Target, VRR-NUC domain-containing protein: MTAKNAEGYPDPTAEEAIRHVMRGGKLDYTSFRTYEELQDYTIEHNKGISTREAADKFIREKMPKESYFQKKILDWIKDNAPNAIAWKEAAGPYSRQGILDITCIINGRYYGFEVKRPFIGVLSKIQEQTIKQIRKAGGRAWVVTSEKEVAEILLPELTQK

Starting minibinder: MTIVEFFEFIARQVRESGSPELQRSLLQSMKSFLEQAGPKLPPDDVRAIERIIDELERELRAQ

Predicted complex (target, then binder):
Amino acid sequence: MTAKNAEGYPDPTAEEAIRHVMRGGKLDYTSFRTYEELQDYTIEHNKGISTREAADKFIREKMPKESYFQKKILDWIKDNAPNAIAWKEAAGPYSRQGILDITCIINGRYYGFEVKRPFIGVLSKIQEQTIKQIRKAGGRAWVVTSEKEVAEILLPELTQK
Amino acid sequence: MTIVEFFEFIARQVRESGSPELQRSLLQSMKSFLEQAGPKLPPDDVRAIERIIDELERELRAQ
């Protein structure tokens, strides 16, 4: 059986959806498998952008900031894990040491998410070390770019026994 | 890692920091989290976290 979108049309398969990277009329940056695919799509669909270098510049200007992806993740947790406690750490020059972008508590256990923009986001050495330290202390921590990745991580935990 | 263990981990990061600004920022983050999450946590966990924060705050004020 083929799922249908909100307008009743058949949705494409997962592989076909990657080639048709719009859902609900908005570009889904996380639907591309590689940055090169996103760059090539950008060239194909934007007049005046003819090289991957020009596409890179356009994507960096056009893609939403990190906070957009953080909000989608928090909204997903609110909608799908109503008993979880989740919050976004307030931005600040010193808030990153020991604390990730999103802290989530499910059944008394800590899960941490550092959020980066797809493809172009850069994990700092401080952020890498923080994740390593959390994991060494027995915590669970990830770098994520989308609520889809968070769903893959958390859904097994939400079906606890 | 339990939530109490997470606060113990953060408190260690605060103590090991050589930066008073970072120490204050992390302490305020711990307080903010407890304020938001406390109503949803077991009372024993809240009490344990409060002790961690109170001891850390006293230590920092003594510096």

Every structure and outcome here reflects how a prediction model saw the interface, and none was measured in a lab.

## Round 1: F9W and Q13F

With F9W and Q13F in the binder's first helix, computed binding went down. Binder Phe9 had rested against the target's Gly98, Gln133, Ile134 and Ala137, while binder Gln13 only grazed that patch. Two larger side chains may have crowded it, but the variant could not be placed reliably. The starting design remained the template for further edits.

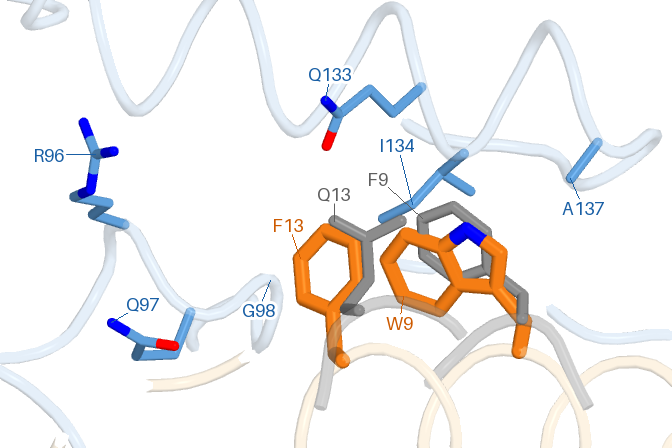
F9W and Q13F near target Gly98, Gln133, Ile134 and Ala137, with old side chains gray, new ones orange and target residues blue. Only one of the repeated predictions is pictured each time, with dashes for its possible hydrogen bonds; the description keeps to bonds found in a majority of the models.

## Round 2: L22E and S29F

The second-helix edits L22E and S29F increased predicted affinity, and both entered the template. Binder position 29 traded a hydrogen bond to target Glu89 for packing against target Trp87 and Ile99, a nonpolar surface well suited to a phenyl ring. Binder Glu22 kept leucine's contact with target Gln97, but it and neighboring Glu21 no longer lay against target Tyr94. Binder Ile10 also reached target Ile99. The new ring was a plausible source of the gain, though neither edit was tested alone.

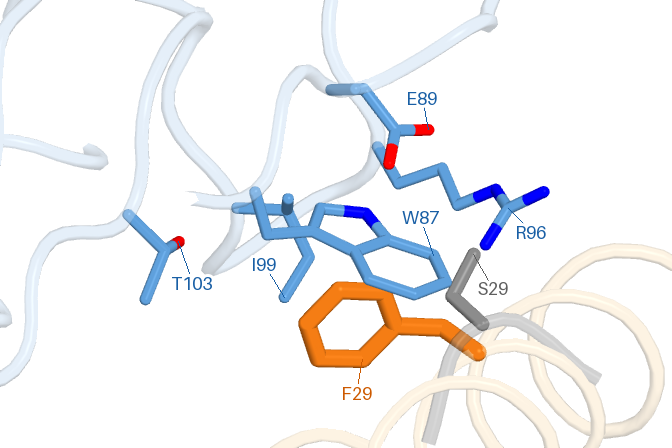
S29F beside target Trp87, Glu89 and Ile99.

## Round 3: S32W and Q36L

After S32W and Q36L, computed binding went down sharply. Binder Ser32 and Gln36, a turn apart on the second helix, had both leaned on target Trp87. No dependable complex emerged, so the cause was uncertain, but there may have been too little room for added hydrophobic bulk beside that ring.

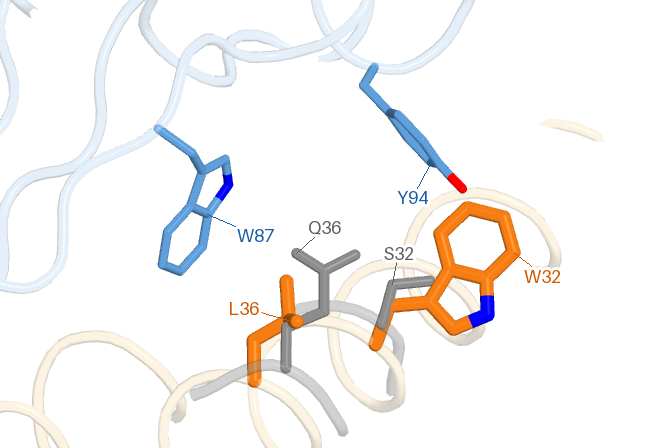
S32W and Q36L with target Trp87 and Tyr94.

## Round 4: E22R and L41E

E22R and L41E left predicted affinity about the same, and neither was kept. The binder did, however, sit differently. Its residue 22 moved from target Gln97 to Asn107 and Gly108, and its loop residue 41 exchanged nonpolar contact with target Ile85 for a salt bridge to target Arg96. These contacts belonged to another arrangement and said little about improving the existing one.

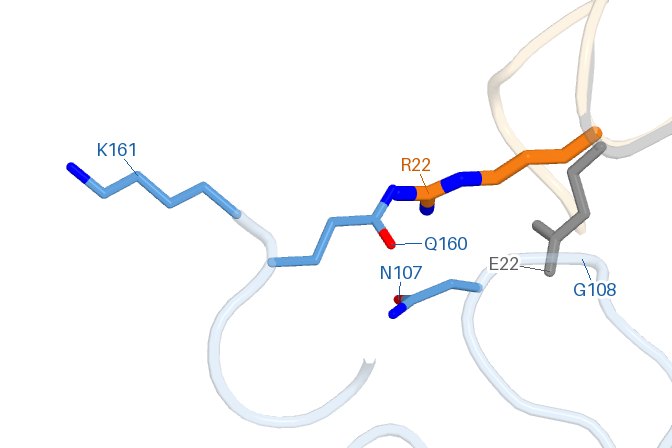
E22R near target Asn107 and Gly108, with the old binder overlaid on the new pose.

## Round 5: T2Y and F29S

Predicted affinity decreased steeply with T2Y and F29S, and the binder had no reliable placement. Its Thr2 had only brushed target Gly108 and Arg109, whereas its Phe29 had covered target Trp87 and Ile99. Losing the ring probably hurt. Still, the starting design had docked with serine there, so the tyrosine or the earlier L22E may have contributed.

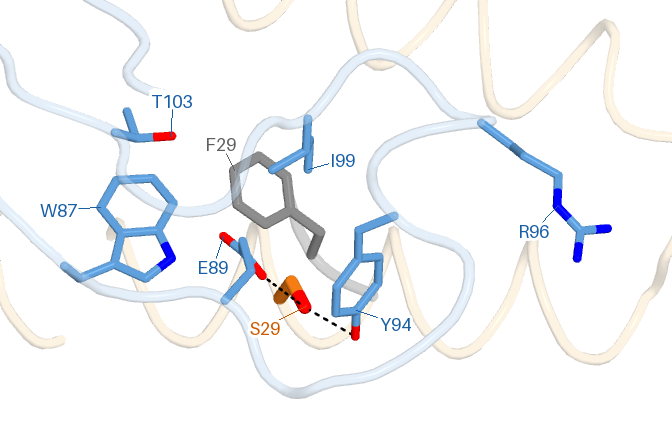
F29S among target Trp87, Glu89, Arg96 and Ile99.

## Round 6: S25E and A37W

S25E and A37W, both in the second helix, sent computed binding far down. Binder Ser25 had hydrogen-bonded to target Arg96, including through the backbone, and binder Ala37 had sat against target Ile85. Glutamate might seem a natural partner for arginine, yet no trustworthy complex formed. Either larger side chain could have disturbed a close fit.

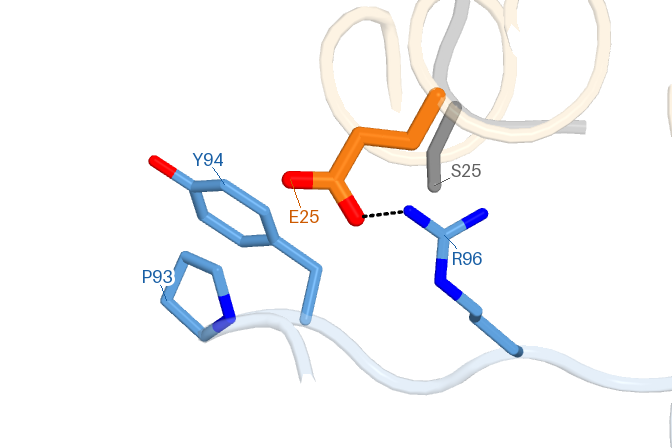
S25E next to target Pro93, Tyr94 and Arg96.

## Round 7: F9W and I10Q

Computed binding held roughly steady under F9W and I10Q, so the template stayed. Binder Trp9 retained target Gln133, Ile134 and Ala137 but not Gly98. Binder Gln10 hydrogen-bonded to that glycine's backbone while giving up target Ile99. Elsewhere, binder Phe29 gained target Glu89, and binder Met1 and Phe33 lost packing with target Tyr110 and Thr103, respectively. Tryptophan could evidently fit here, which cast suspicion on Q13F, or the pairing, in round 1.

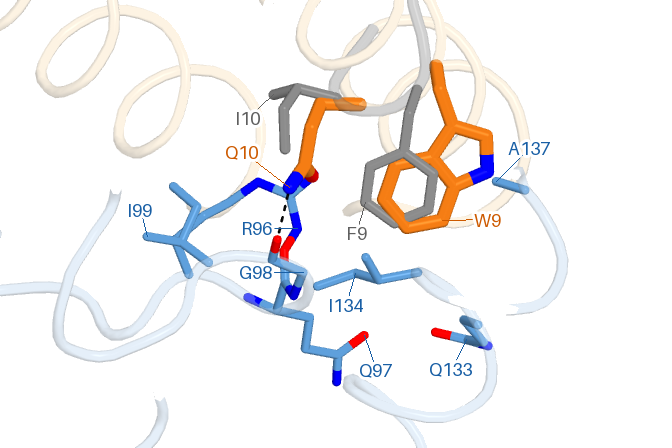
F9W and I10Q with target Gly98, Ile99, Gln133, Ile134 and Ala137.

## Round 8: F6Y and P39H

F6Y and P39H brought a large increase in predicted affinity, and both were carried forward. In the first helix, binder Tyr6 preserved the ring contact with target Tyr110 and added a hydrogen bond to the backbone of target Gly98. Binder residue 39 made no lasting contact before or after, so the added hydroxyl seemed the likelier explanation, though it was not isolated. Binder Phe29 also gained target Glu89, while binder Ile3 lost its backbone bond to target Gly108 and binder Ala37 eased away from target Ile85.

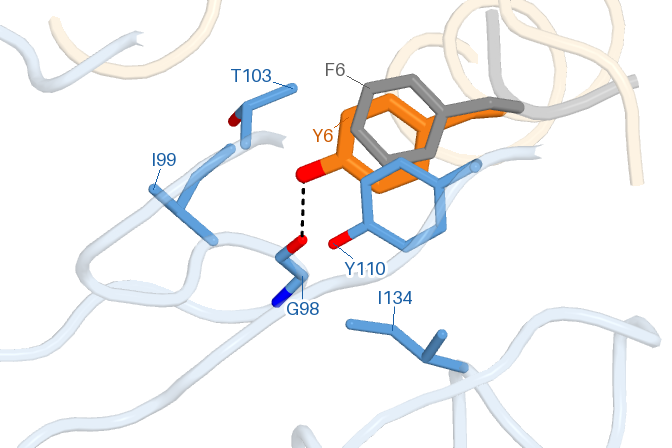
F6Y near target Gly98 and Tyr110.

## Round 9: F29I and A37Y

With F29I and A37Y, computed binding went down a long way. Binder Phe29 had spanned target Trp87, Glu89, Arg96 and Ile99, whereas isoleucine reached only Trp87. Binder Ser25 lost its hydrogen bonds to target Arg96 and met Tyr94 instead, and binder Phe9 slipped off target Gly98. Binder Tyr37 did settle against target Ile85 and Trp87, but apparently could not make up for those losses.

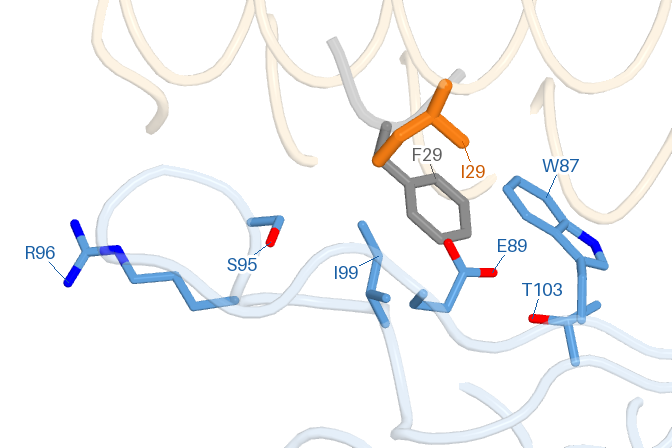
F29I with target Trp87, Glu89, Arg96 and Ile99.

## Round 10: E22F, S25T and L41S

Together, E22F, S25T and L41S greatly decreased predicted affinity and left the docking uncertain. Binder Glu22 had been marginal, but binder Ser25 had bonded to target Arg96 and binder Leu41 had covered target Ile85. Threonine's extra methyl may have upset the hydrogen-bond geometry, and serine at 41 offered little nonpolar surface. The effects could not be separated.

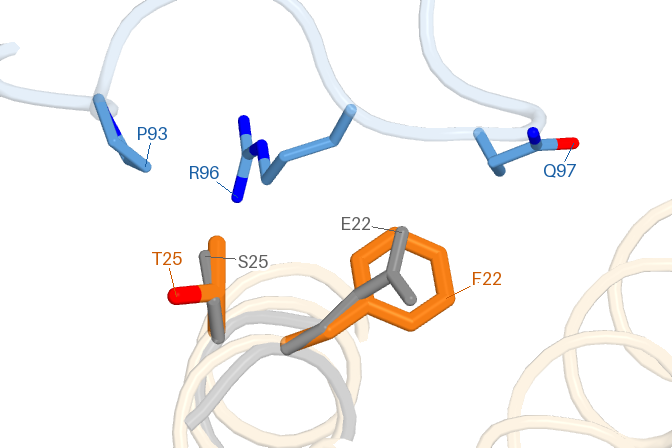
S25T and E22F near target Pro93, Arg96 and Gln97, with the variant overlaid on the template's pose.

## Round 11: Y6F, S32R and K40R

Predicted affinity was essentially unchanged by Y6F, S32R and K40R, and none was adopted. Binder Phe6 lost the hydrogen bond to target Gly98. Meanwhile, binder Arg32 formed a salt bridge with target Glu89, and binder Arg40 bonded to the backbone of target Pro82 and Ala84, each keeping its predecessor's packing. The new polar contacts may have offset the missing hydroxyl.

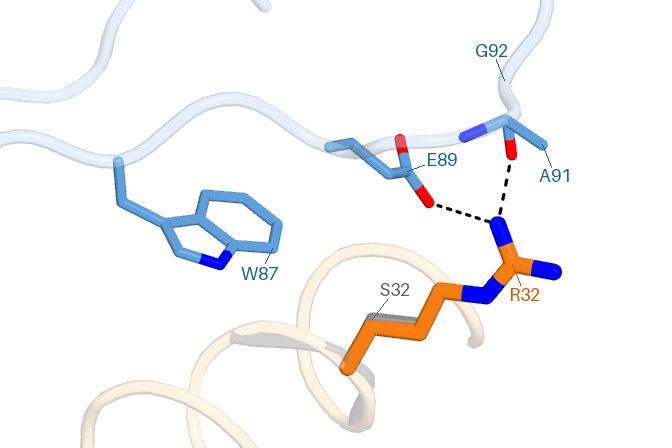
S32R beside target Trp87 and Glu89.

## Round 12: T2S, I3V and A37M

Computed binding went up with T2S, I3V and A37M, and this variant became the template. Binder Val3 stayed against target Ile105 and recovered the backbone hydrogen bond to target Gly108. Binder Met37 lay across target Ile85 and Trp87, which alanine had scarcely reached, as suits a long, flexible, nonpolar side chain. Binder residue 2 remained peripheral. Either new interaction could have accounted for the gain.

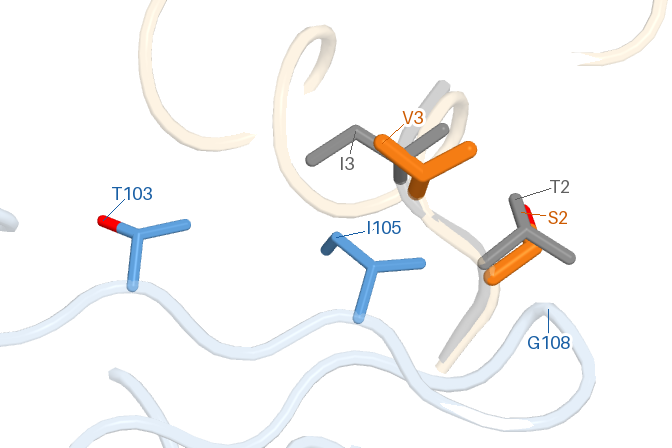
I3V and T2S near target Thr103, Ile105 and Gly108.

## Round 13: F9T, R12T and Q28N

F9T, R12T and Q28N produced a large decrease in predicted affinity, with no credible bound structure. Binder Arg12 and Gln28 had only skimmed target Ala137 and Glu89, respectively. Binder Phe9 had filled the patch between target Gly98 and the helix bearing Ile134, so shrinking it to threonine was the most plausible cause.

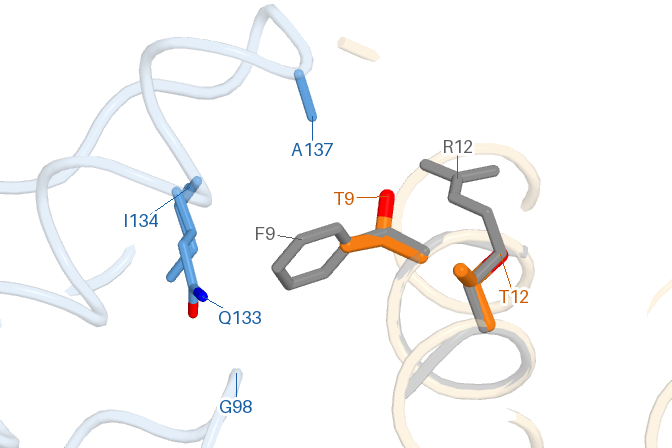
F9T and R12T by target Gly98, Gln133, Ile134 and Ala137, with the variant superimposed on the template's pose.

## Round 14: M1Y and S2M

When M1Y and S2M altered the binder's N-terminus, computed binding went down markedly. Binder Met1 had made backbone hydrogen bonds with target Tyr110 and Gly138 and nestled against target Ala137, Gly138 and Gly139, while binder Ser2 hardly engaged. The variant found no convincing position. Backbone bonds need a close approach, which the bulkier side chains may have prevented.

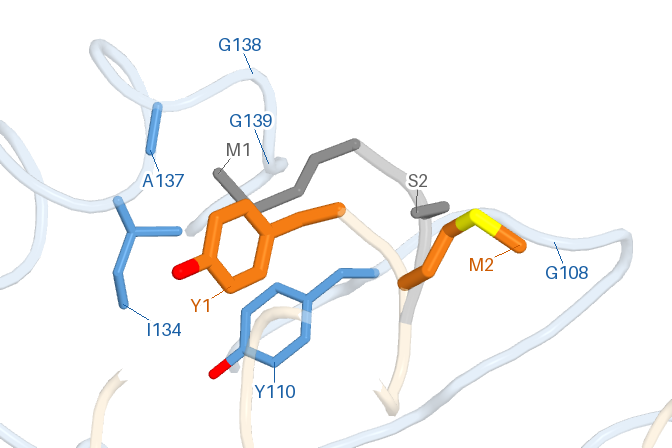
M1Y and S2M with target Gly108, Tyr110, Ala137, Gly138 and Gly139.

## Round 15: S25Y, F29V and F33I

Predicted affinity decreased heavily after S25Y, F29V and F33I, and the complex could not be modelled with confidence. These edits changed successive turns of the binder's second helix, removing the serine bonded to target Arg96 and two rings that together covered target Ile85, Trp87, Glu89, Ile99 and Thr103. Valine and isoleucine have less reach than phenylalanine and probably could not span that surface, although the tyrosine may also have interfered.

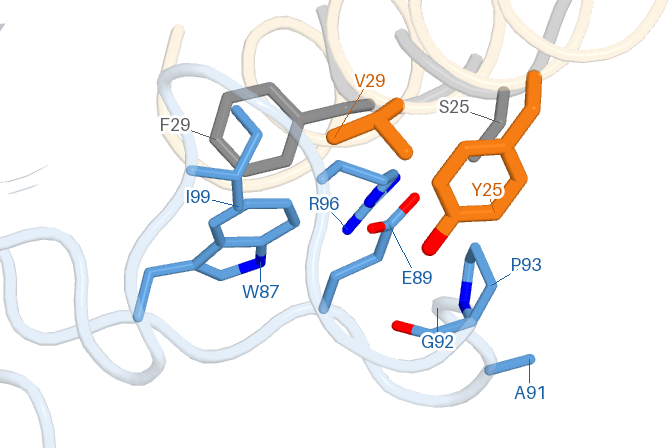
S25Y and F29V near target Trp87, Glu89, Arg96 and Ile99, with the variant placed on the template's pose.

## Round 16: Y6R and F9H

Y6R and F9H drove computed binding far down, leaving no reliable model of the complex. Binder Tyr6 had bridged target Tyr110 and Gly98, with binder Phe9 alongside on target Ile134 and its neighbors. A charged arginine and a smaller, more polar histidine were presumably poor matches for this largely nonpolar surface.

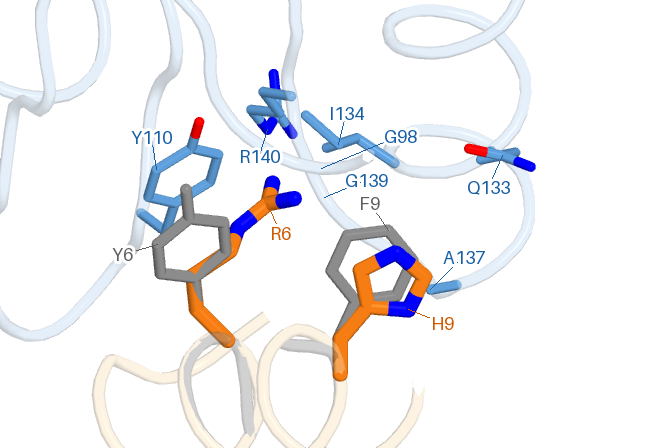
Y6R and F9H with target Gly98, Tyr110, Ile134 and Ala137, the variant overlaid on the template's pose.

## Round 17: F9Q and F33I

A steep decrease in predicted affinity followed F9Q and F33I. Each binder helix lost a ring, one from the patch around target Ile134 and the other from target Ile85, Trp87 and Thr103. The binder's position became uncertain. Reduced nonpolar coverage was a reasonable explanation, but F33I never appeared without another ring being removed, so its own cost stayed unknown.

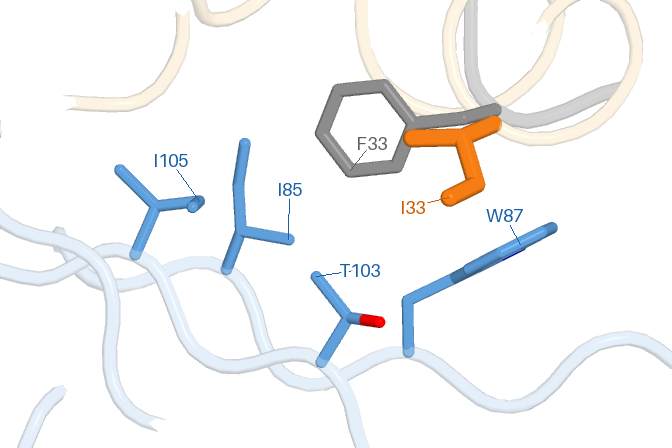
F33I by target Ile85, Trp87, Thr103 and Ile105, with the variant superimposed on the template's pose.

## Round 18: M1Q and L41V

With M1Q and L41V, computed binding went down substantially, and the binder docked in another way. Its Gln1 left the site around target Tyr110 and Gly138 and merely grazed target Tyr94. Its Val41 made no consistent contact, whereas leucine had met target Ile85. The two original loop residues may have helped fix the binder's orientation.

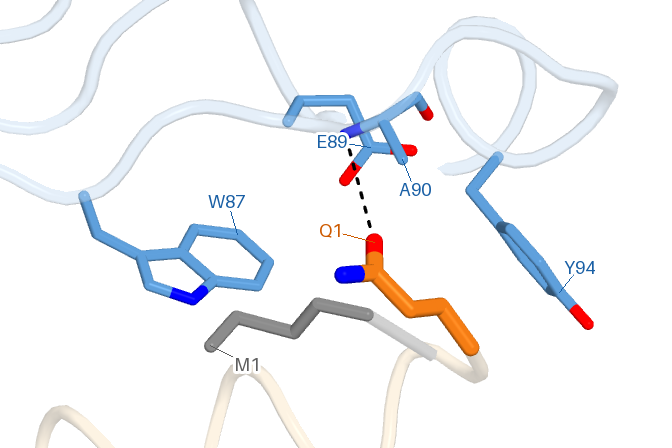
M1Q near target Trp87, Glu89 and Tyr94, with the old binder overlaid on the new pose.

## Round 19: V3L, F9N and E22I

V3L, F9N and E22I decreased predicted affinity by a wide margin and yielded no dependable structure. Binder Val3 had fitted against target Ile105, and binder Glu22 had sat at the fringe by target Arg96 and Gln97. Losing the ring at binder position 9 again seemed the likeliest cause, since every smaller, polar replacement there accompanied a large loss, though always alongside other edits.

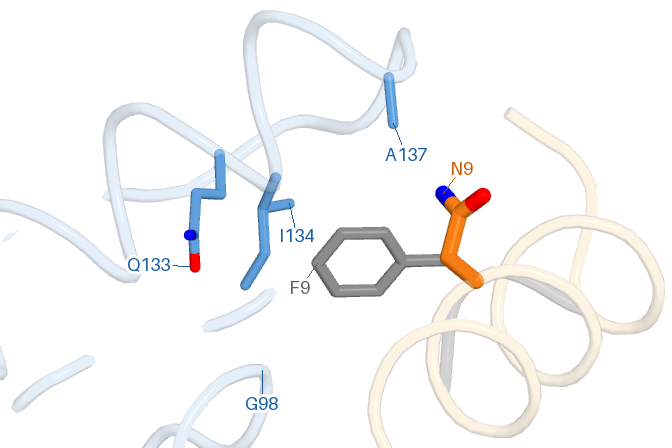
F9N with target Gly98, Gln133, Ile134 and Ala137, the variant placed on the template's pose.

## The resulting design and what the predictions favored

The best design was the template from round 12, carrying T2S, I3V, F6Y, L22E, S29F, A37M and P39H. Its interface was modelled with confidence, and its predicted affinity was far above that of the start.

Final minibinder: MSVVEYFEFIARQVRESGSPEEQRSLLQFMKSFLEQMGHKLPPDDVRAIERIIDELERELRAQ

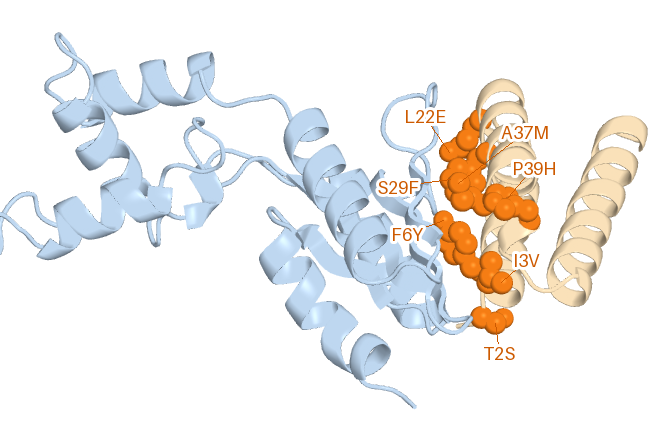
The whole final complex, with the target pale blue, the binder pale orange and side chains that differ from the start as orange spheres.

At the binder's N-terminus and first helix, the predictions favored Met1 and a compact nonpolar residue at 3, with backbone hydrogen bonds to target Tyr110, Gly138 and Gly108. They favored tyrosine at binder position 6, joining target Tyr110 to the Gly98 backbone, and a large aromatic at 9 against target Gln133, Ile134 and Ala137.

Along the second helix, they favored a small serine at 25 beside target Arg96 and phenylalanines at 29 and 33 over the strand surface around target Trp87. Binder Met37 and Leu41 extended that nonpolar cover across target Ile85. Arginines at binder positions 32 and 40 were tolerated and found polar partners.

The changes to avoid, on evidence drawn entirely from combined edits, were smaller or polar replacements for the binder's rings at 9, 29 and 33, anything larger than serine at 25, added hydrophobic bulk at 13 or at 32 and 36, and replacement of Met1.